# Replacing residues at an antibody–CARD interface

The surface covered by this antibody was built from several helices and the loop between two of them. It mixed lysines and arginines with nonpolar patches, so it offered a binder both charge and grease. It belonged to a CARD domain-containing protein from Strepsirrhini, and the sequence shown may be one domain of it. CARD domains typically mediate protein–protein interactions.

Target sequence: MSNKILRKKRNLFIHSVGEGTINALLDDLLEDEVISQEEMYKVKYENSTVMDKARALIDFIIGKGPRASQKFIKHLCEEDPELASKLCLHLGKIGRSQIIFL

Starting antibody, heavy then light variable domain: VH: QVQLPESGPRLVKPSETLSLTCSVSGEWVDEFGVAWTWIRQHPGKGLEWIGNINFLGKTAYSPSLKTRLTISIDTSKNQFYLRLNSATAADTAVYYCAREVELEDEYERLYTIIDVWGQGTTVTVSS VL: DIVMTQSPLSLPVTPGEPASISCRSSQSLVDSNGLTLLDWYLQKPGQSPQLLIYLVSERYSGVPDRFSGSGSGTYFTLKISRVEAEDVGVYYCMQSLQVQNTFGQGTKVEIK

This is the structural model for those sequences.
Amino acid sequence: MSNKILRKKRNLFIHSVGEGTINALLDDLLEDEVISQEEMYKVKYENSTVMDKARALIDFIIGKGPRASQKFIKHLCEEDPELASKLCLHLGKIGRSQIIFL
Amino acid sequence: QVQLPESGPRLVKPSETLSLTCSVSGEWVDEFGVAWTWIRQHPGKGLEWIGNINFLGKTAYSPSLKTRLTISIDTSKNQFYLRLNSATAADTAVYYCAREVELEDEYERLYTIIDVWGQGTTVTVSS
Amino acid sequence: DIVMTQSPLSLPVTPGEPASISCRSSQSLVDSNGLTLLDWYLQKPGQSPQLLIYLVSERYSGVPDRFSGSGSGTYFTLKISRVEAEDVGVYYCMQSLQVQNTFGQGTKVEIK
């Protein structure tokens, strides 16, 4: 389940993510109604360091359960493919496009 | 319990588009680590993997079909679809939707299995 | 494309007797991490295919221990130690090394 995957990857996410990716994820999750405006405010403005913001964000999402965690993983894969790859969140065979010869 | 009923027209005229729906129940169609898969079986023949689509909307198609094939997903209806343009009699088959899941072994090595199959739907391409 | 070739294509059996099906791949099925990505499926008459064996030799949940798989590289074998009437159907090997999965032609197991 996606929340168990995020618990496993939690520390590497916190130590690897940049503030730009955090802000993009917050915007995406707000648009999807996974988080509220109040929750976005807490992550953005009640945490002073990038790592504290990352910690608050991933812990909110894990606590919301498997569906929220799945949406977080999807947005992370879209917004920061390099980080998603580092976290092993999907770049196995299923994550690859078929090679197309142009 | 995950179930994958296929639906769509059973008779398609040559040159028209073959369109099928797989309705996913018991799981979200955008679940992580899953690719939703179409496999077909010609009369009296073996299994042919056609293509799949993952939770990111990324597709992979059999090279022999890729110029005619579109697989898509609708998260609001929890469904995924097959469109095969310019149908010919050679496209007559039983079509299965299936779940292709990516798993880890005890050493975190990735592999896939096809663990859930729909019941299959017969499509005949004929005048 | 990786070509999967099964032998025999038809296998009449007597209940209680062993059965053996071979599968060859046109190239090695070993991935960069050392896994061998060869699976076996059974399609019973009038049914959808079902997974029997994955990773060459791992039995899927609920599969009886009379089914066993073995092999390496490009040559693989599925064995049924004592065939039962419920084991009739068409058996397929499949490679999952490439994004495009490919199946063998199938081996029809039927009672003599």
């Amino acid at each position: 389940m996606s929340n168990k995957i995020l618990r496993k990857k939690r520390n590497l996410f916190i130590h690897s993510v940049g503030e730009g990716t955090i802000n993009a994820l917050l915007d995406d999750l707000l648009e999807d109604e996974v988080i509220s405006q109040e929750e976005m405010y807490k992550v953005k403005y009640e945490n002073s360091t990038v790592m504290d913001k990352a910690r608050a964000l991933i812990d909110f999402i894990i606590g919301k359960g498997p569906r929220a965690s799945q949406k977080f993983i999807k947005h992370l894969c879209e917004e920061d493919p390099e980080l998603a790859s580092k976290l092993c969140l999907h770049l196995g065979k299923i994550g690859r496009s078929q090679i197309i010869f142009l | 319990q995950v179930q994958l009923p296929e639906s769509g027209p059973r008779l398609v005229k040559p040159s028209e588009t073959l369109s099928l729906t797989c309705s996913v129940s018991g799981e979200w169609v955008d679940e992580f680590g899953v690719a939703w898969t179409w496999i077909r079986q010609h009369p009296g023949k073996g299994l042919e993997w056609i293509g799949n689509i993952n939770f990111l909307g990324k597709t992979a198609y059999s090279p022999s079909l890729k110029t005619r094939l579109t697989i898509s997903i609708d998260t609001s209806k929890n469904q995924f679809y097959l469109r095969l343009n310019s149908a010919t009699a050679a496209d007559t088959a039983v079509y299965y939707c299936a779940r292709e899941v990516e798993l880890e072994d005890e050493y975190e090595r990735l592999y896939t299995i096809i663990d859930v199959w729909g019941q299959g739907t017969t499509v005949t391409v004929s005048s | 494309d990786i070509v999967m070739t099964q032998s025999p294509l038809s296998l009449p059996v007597t209940p209680g007797e062993p059965a053996s099906i071979s599968c060859r791949s046109s190239q090695s099925l070993v991935d960069s991490n050392g896994l061998t990505l060869l699976d076996w499926y059974l399609q019973k008459p009038g049914q959808s295919p079902q997974l029997l064996i994955y990773l060459v030799s791992e039995r899927y949940s609920g599969v009886p221990d009379r089914f066993s798989g073995s092999g390496s590289g490009t040559y693989f074998t599925l064995k049924i130690s004592r065939v039962e009437a419920e084991d009739v159907g068409v058996y397929y090997c499949m490679q999952s090394l490439q994004v495009q999965n490919t199946f063998g032609q199938g081996t029809k197991v039927e009672i003599k």

H: and L: mark the antibody's heavy and light chains, numbered sequentially along each; residues without a prefix belong to the target. All structures were modelled, and every gain, loss or neutral effect below is a computational estimate, not a measurement.

In the starting model, H:Asp30 formed a salt bridge with Arg67, H:Glu100 with Lys93, and H:Glu104 and H:Glu108 with Lys8. H:Phe32 and H:Phe55 covered nonpolar patches, while the light chain gathered around Lys93. This antibody was the first baseline.

## H:Lys58→Leu

H:Lys58, in CDR-H2, made only slight contact with Gly95 and Ser97. Let's talk about its replacement by leucine: it was predicted to hurt binding to the target. The mutant's complex could not be modelled with confidence, so no new contacts can be read, and the lysine's few old ones do not explain the loss. The baseline stayed unchanged.

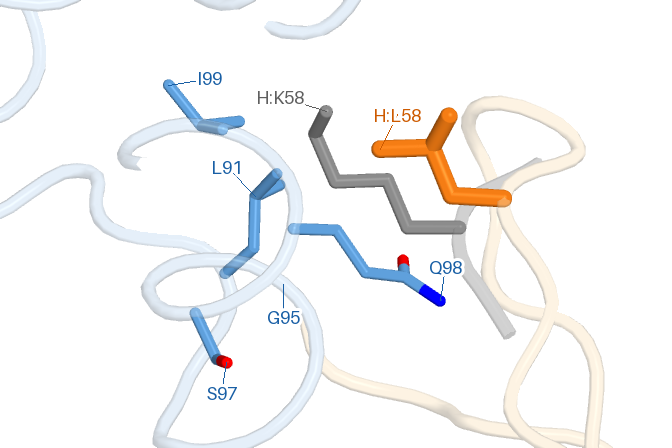
H:Lys58→Leu in CDR-H2, with the old side chain in gray, the new one in orange and target residues including Gly95, Ser97 and Gln98 in blue. Each close-up shows one of several predicted models, with close polar atoms joined by dashes; the text goes by what most predictions agree on, which may be fewer bonds.

## H:Trp28→Gln / H:Phe55→Pro

H:Trp28, in CDR-H1, packed against Pro66 and Arg67; H:Phe55, in CDR-H2, lay against Lys74 and His90. For this double mutant, we'd expect binding to be far weaker than the baseline's. Neither new residue could be placed reliably. Both replacements removed a large aromatic side chain, which probably cost contact area, though the pair cannot be separated. The baseline was kept.

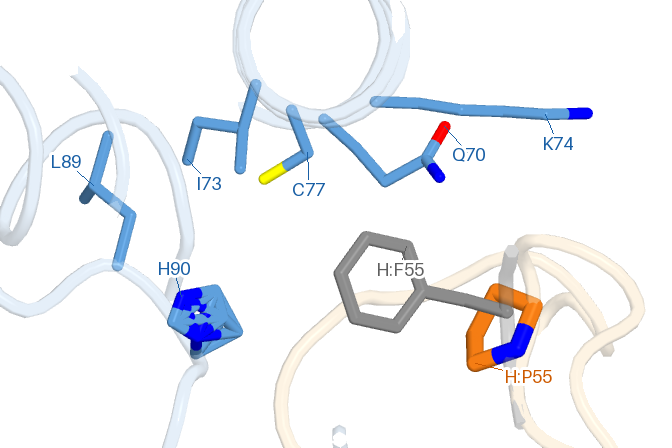
H:Phe55→Pro laid onto the earlier design's pose, with target residues including Ile73, Lys74 and His90.

## H:Asp30→Ser / H:Glu31→Asn

H:Asp30 held Arg67 through a salt bridge, and its backbone hydrogen-bonded to Gln70. Its CDR-H1 neighbor H:Glu31 only grazed Ser2 and Gln70. When both replacements were introduced into the baseline, predicted binding was weakened. The model gave no dependable position for either new side chain. Serine carries no charge to pair with Arg67, a likely part of the loss. The baseline again stood.

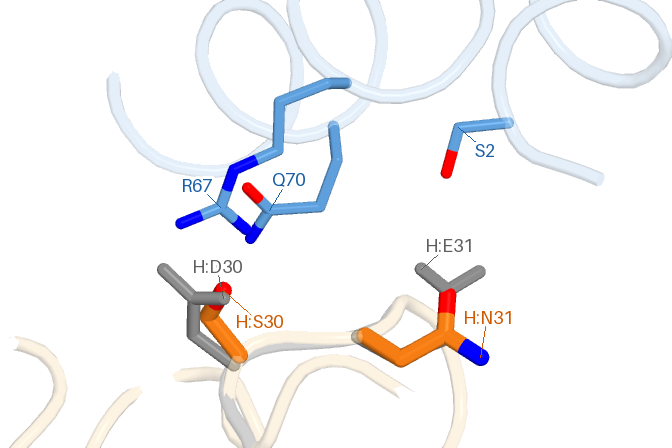
H:Asp30→Ser and H:Glu31→Asn laid onto the earlier design's pose, near Ser2, Arg67 and Gln70.

## H:Ala35→Asp / H:Lys58→Leu

Here the leucine at H:58 returned with a partner. H:Ala35, in CDR-H1, packed on Ile94, while H:Lys58 still had only its slight contacts. If tested, this double mutant should come out ahead of the baseline, according to the prediction. The modelled pose shifted: H:Asp35 packed on Gly92 and Ile94, and its side chain hydrogen-bonded to the backbone of Lys93 and Ile94. H:Leu58 packed on Gln98. Since leucine alone had ranked worse, aspartate appeared to make the difference in its presence, probably because it can form hydrogen bonds that alanine's side chain cannot. The double mutant became the new baseline.

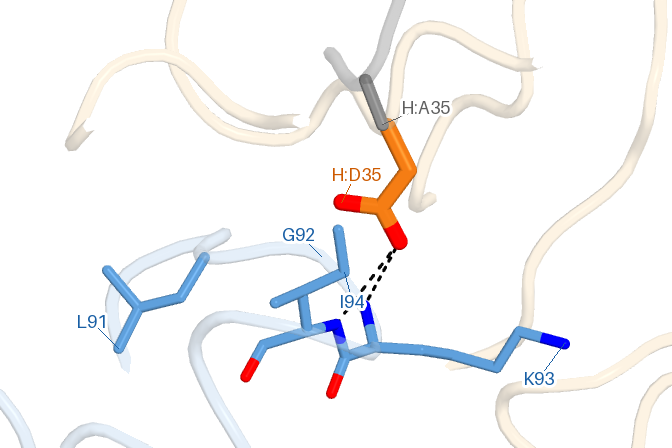
H:Ala35→Asp in CDR-H1, beside target residues Leu91, Gly92, Lys93 and Ile94.

## L:Asn101→Arg

L:Asn101, in CDR-L3, hydrogen-bonded to Lys93. The predicted effect of arginine on binding was strongly detrimental. No trustworthy placement emerged for the mutant. Arginine put a second positive charge where the partner was already a lysine, so repulsion is a plausible cause. The baseline did not change.

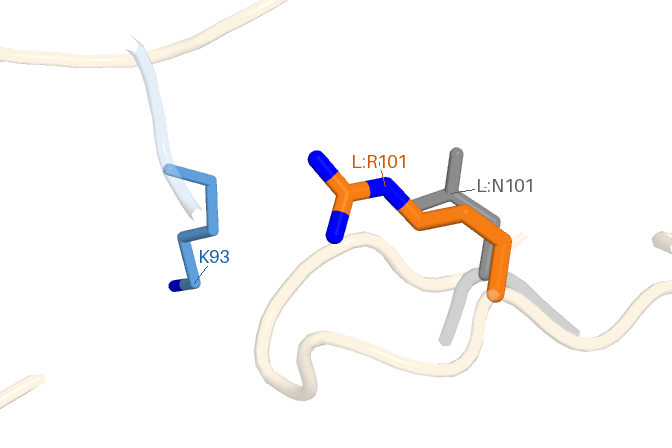
L:Asn101→Arg in CDR-L3, facing Lys93 of the target.

## H:Phe32→Val

In the current baseline, H:Phe32 packed on Ser2, Ile5, Ile73 and His90. Let's turn to valine at this CDR-H1 position: it was predicted to help binding to the target by a large margin. H:Val32 gave up the contacts with Ser2, Ile5 and His90, kept Ile73, and gained Gln70 and Leu91. H:Phe55 also reached Leu91, and H:Glu102 packed on Arg96. A smaller nonpolar side chain may simply have suited this patch better. This mutant became the baseline.

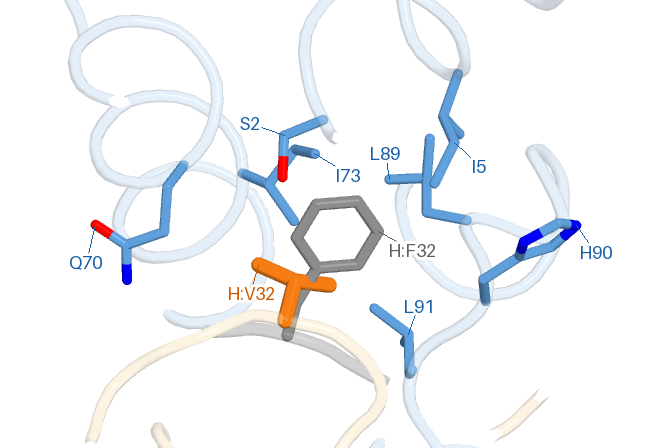
H:Phe32→Val in CDR-H1, with target residues including Gln70, Ile73 and Leu91.

## H:Asn52→Val / H:Leu56→Tyr

Both residues sat in CDR-H2: H:Asn52 on Ile94, H:Leu56 on Lys74 and Cys77. For this double mutant, we'd expect much weaker binding than the baseline's. H:Val52 kept its contact with Ile94. The H:Tyr56 side chain hydrogen-bonded to the backbone of Lys74 and Glu78 and packed on Cys77 and Glu78. The salt bridge between H:Glu108 and Lys8 disappeared, which may account for some of the loss. The baseline was retained.

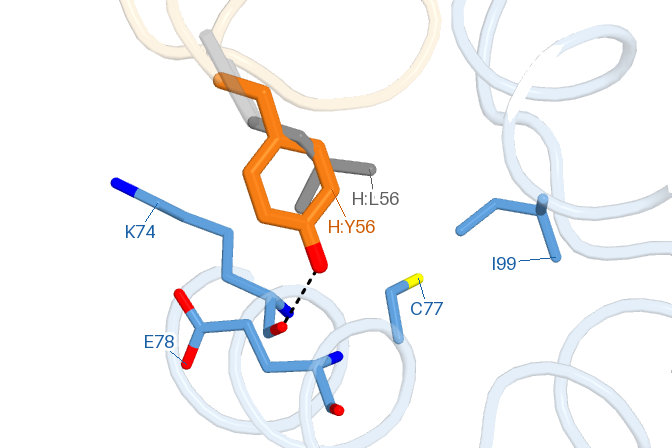
H:Leu56→Tyr in CDR-H2, near Lys74, Cys77 and Glu78.

## H:Trp28→Ser / H:Val32→Ile

H:Trp28 packed on Arg67, and H:Val32 on Gln70, Ile73 and Leu91. When this pair was introduced into the baseline, predicted binding was badly weakened. H:Ser28 had no stable contact with the target, and H:Ile32 retained only Ile73. Serine is too small to replace tryptophan's broad surface, a probable contributor, although isoleucine's share is unknown. The baseline remained in place.

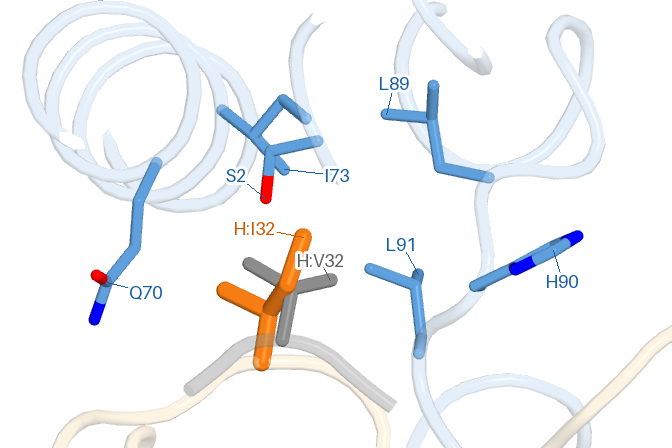
H:Val32→Ile in CDR-H1, with target residues including Gln70, Ile73 and Leu91.

## H:Asn52→His / H:Leu110→Glu

H:Asn52 touched Ile94, and H:Leu110, in CDR-H3, packed on His90. If tested, this double mutant should come out about level with the baseline, by the same kind of estimate. H:His52 still packed on Ile94, while H:Glu110 moved to Arg96 and L:Val99 lost its contact with Lys93. Gains and losses may have offset each other. The baseline was not replaced.

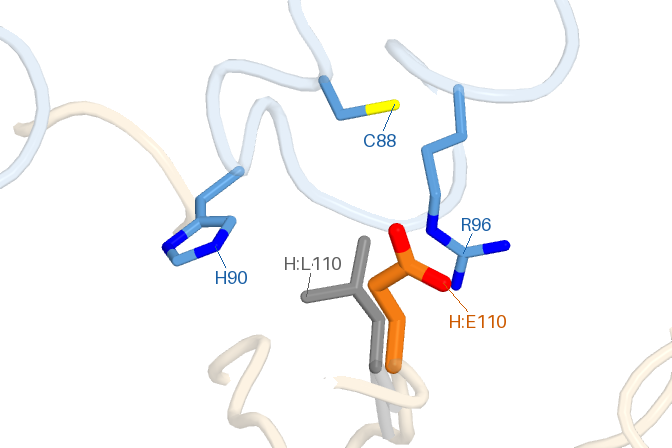
H:Leu110→Glu in CDR-H3, near Cys88, His90 and Arg96.

## H:Asp30→Trp / L:Ser96→Ile

H:Asp30 still bridged to Arg67, and the backbone of L:Ser96, in CDR-L3, hydrogen-bonded to Lys93. The predicted effect of this pair on binding was unfavorable. H:Trp30 packed on Pro66, Arg67 and Gln70, but had no charge to pair with Arg67, which probably mattered. H:Trp28 lost Arg67 too, and H:Glu104 gained a salt bridge with Lys9 as H:Glu108 lost Lys8. L:Ile96 kept its backbone hydrogen bond. The baseline held.

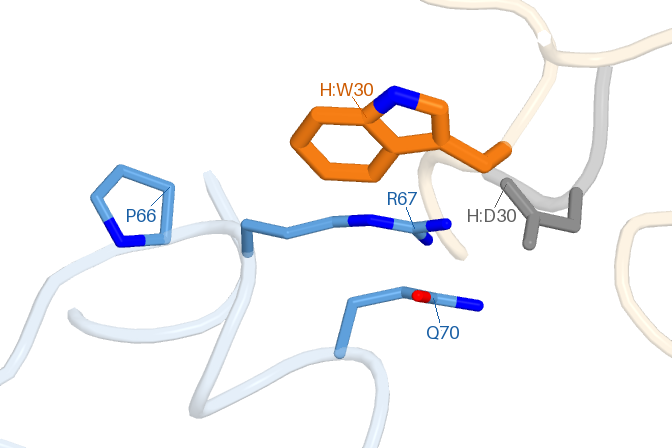
H:Asp30→Trp in CDR-H1, beside Pro66, Arg67 and Gln70.

## H:Phe55→Glu / H:Leu58→Thr

H:Phe55 packed on Ile73, Lys74 and Leu91; H:Leu58 now lay on Ile94. Let's consider the two replacements together: they were predicted to hurt binding to the target severely. H:Glu55 kept only Lys74, whereas H:Thr58 touched Ile94 and Gln98. A charged side chain is a poor substitute for phenylalanine beside Ile73 and Leu91, the likeliest reason visible here. The baseline was unchanged.

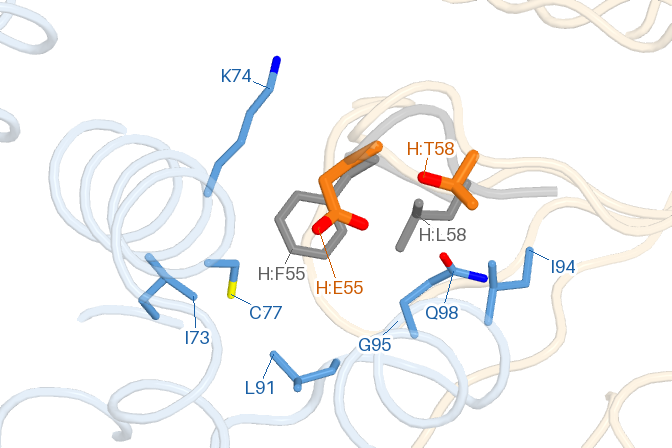
H:Phe55→Glu and H:Leu58→Thr in CDR-H2, with target residues including Ile73, Lys74, Leu91 and Ile94.

## H:Glu31→Asp / L:Asn101→Phe

H:Glu31 lightly touched Ser2 and Gln70, and L:Asn101 hydrogen-bonded to Lys93. For this double mutant, we'd expect weaker binding than the baseline's. H:Asp31 made only a faint contact with Gln70. L:Phe101 packed on Lys93 without the hydrogen bond, and the salt bridge from H:Glu100 to Lys93 was lost. Losing polar partners for a charged lysine may explain the drop. The baseline carried on.

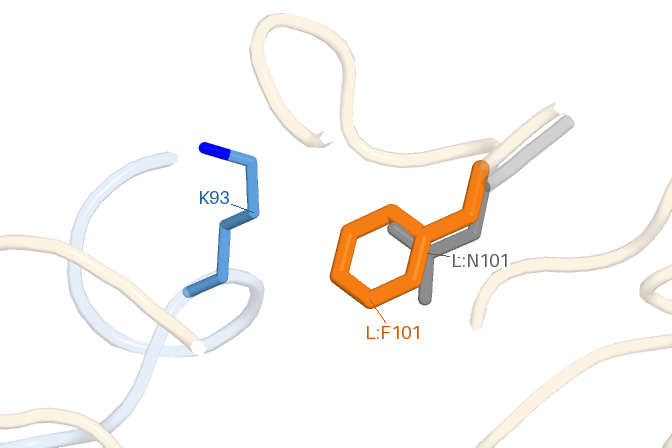
L:Asn101→Phe in CDR-L3, facing Lys93 of the target.

## H:Asn52→Asp / H:Leu58→Tyr

Both starting residues packed on Ile94. When the pair was introduced into the baseline, predicted binding was weakened. H:Asp52 stayed on Ile94, but H:Tyr58 packed on Gln98 instead. The salt bridge from H:Glu108 to Lys8 was also missing, a possible contributor. The baseline was kept.

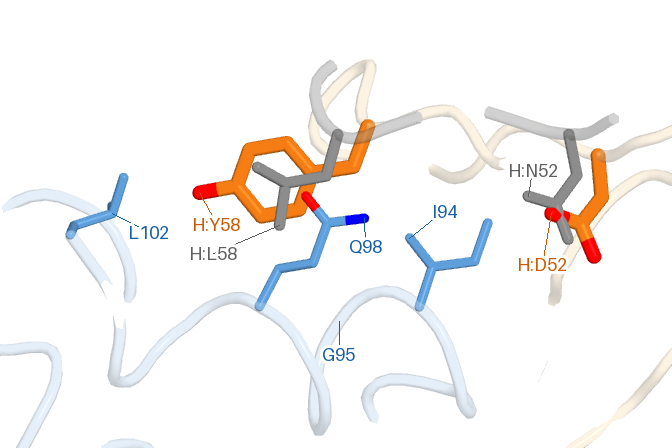
H:Asn52→Asp and H:Leu58→Tyr in CDR-H2, near Ile94, Gly95, Gln98 and Leu102.

## H:Thr112→Asp / L:Glu58→Asn

H:Thr112, in CDR-H3, packed on Lys93; L:Glu58, in CDR-L2, had no stable contact with the target. If tested, this double mutant should come out ahead of the baseline, the prediction suggested. H:Asp112 kept Lys93 and added a salt bridge with Arg96. L:Asn58 remained without a stable contact. The new opposite-charge pairing is the likelier source of the gain, but the two replacements were never separated. This mutant became the baseline.

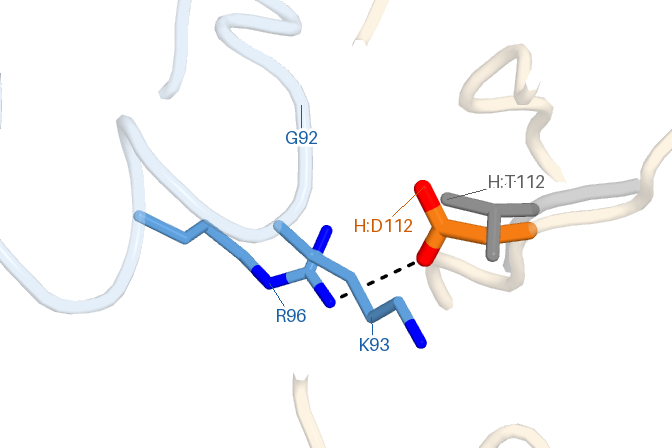
H:Thr112→Asp in CDR-H3, beside Gly92, Lys93 and Arg96.

## The final design

The last baseline was the best design overall, predicted to bind far better than the start. It carried H:Phe32→Val, H:Ala35→Asp, H:Lys58→Leu, H:Thr112→Asp and L:Glu58→Asn.

Final antibody, heavy then light variable domain: VH: QVQLPESGPRLVKPSETLSLTCSVSGEWVDEVGVDWTWIRQHPGKGLEWIGNINFLGLTAYSPSLKTRLTISIDTSKNQFYLRLNSATAADTAVYYCAREVELEDEYERLYDIIDVWGQGTTVTVSS VL: DIVMTQSPLSLPVTPGEPASISCRSSQSLVDSNGLTLLDWYLQKPGQSPQLLIYLVSNRYSGVPDRFSGSGSGTYFTLKISRVEAEDVGVYYCMQSLQVQNTFGQGTKVEIK

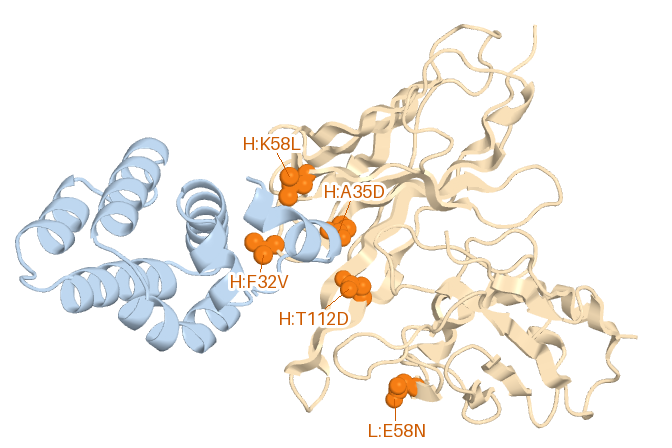
The whole final complex, with the target in pale blue, the antibody in pale orange and the side chains that differ from the start as orange spheres.

## What this target wants from a binder

The predictions favored acids facing the target's basic residues: H:Asp30 for Arg67, H:Glu100 for Lys93, H:Glu104 and H:Glu108 for Lys8, and, more tentatively, H:Asp112 for Arg96. At H:35, aspartate was favored alongside H:Leu58, reaching the backbone of Lys93 and Ile94.

Nonpolar patches called for side chains of fitting size. Valine at H:32 clearly outranked phenylalanine; isoleucine fared badly, but only alongside the loss of H:Trp28. Aromatic residues looked worth keeping at H:28 and H:55, though every replacement there came in a pair. Leucine at H:58 was favored only with H:Asp35, and its threonine and tyrosine replacements ranked worse in pairs. H:Leu56 also seemed best left alone, on the evidence of one double mutant.

Near Lys93, L:Asn101 suited the site. Arginine there was predicted to be very harmful, and phenylalanine also ranked worse, though in a pair. H:52 gave no clean lesson, since its contact with Ile94 survived every replacement while outcomes varied. Above all, the predictions advised against adding positive charge beside Lys93, removing the acid opposite Arg67, or placing a charge at H:55 against Ile73 and Leu91.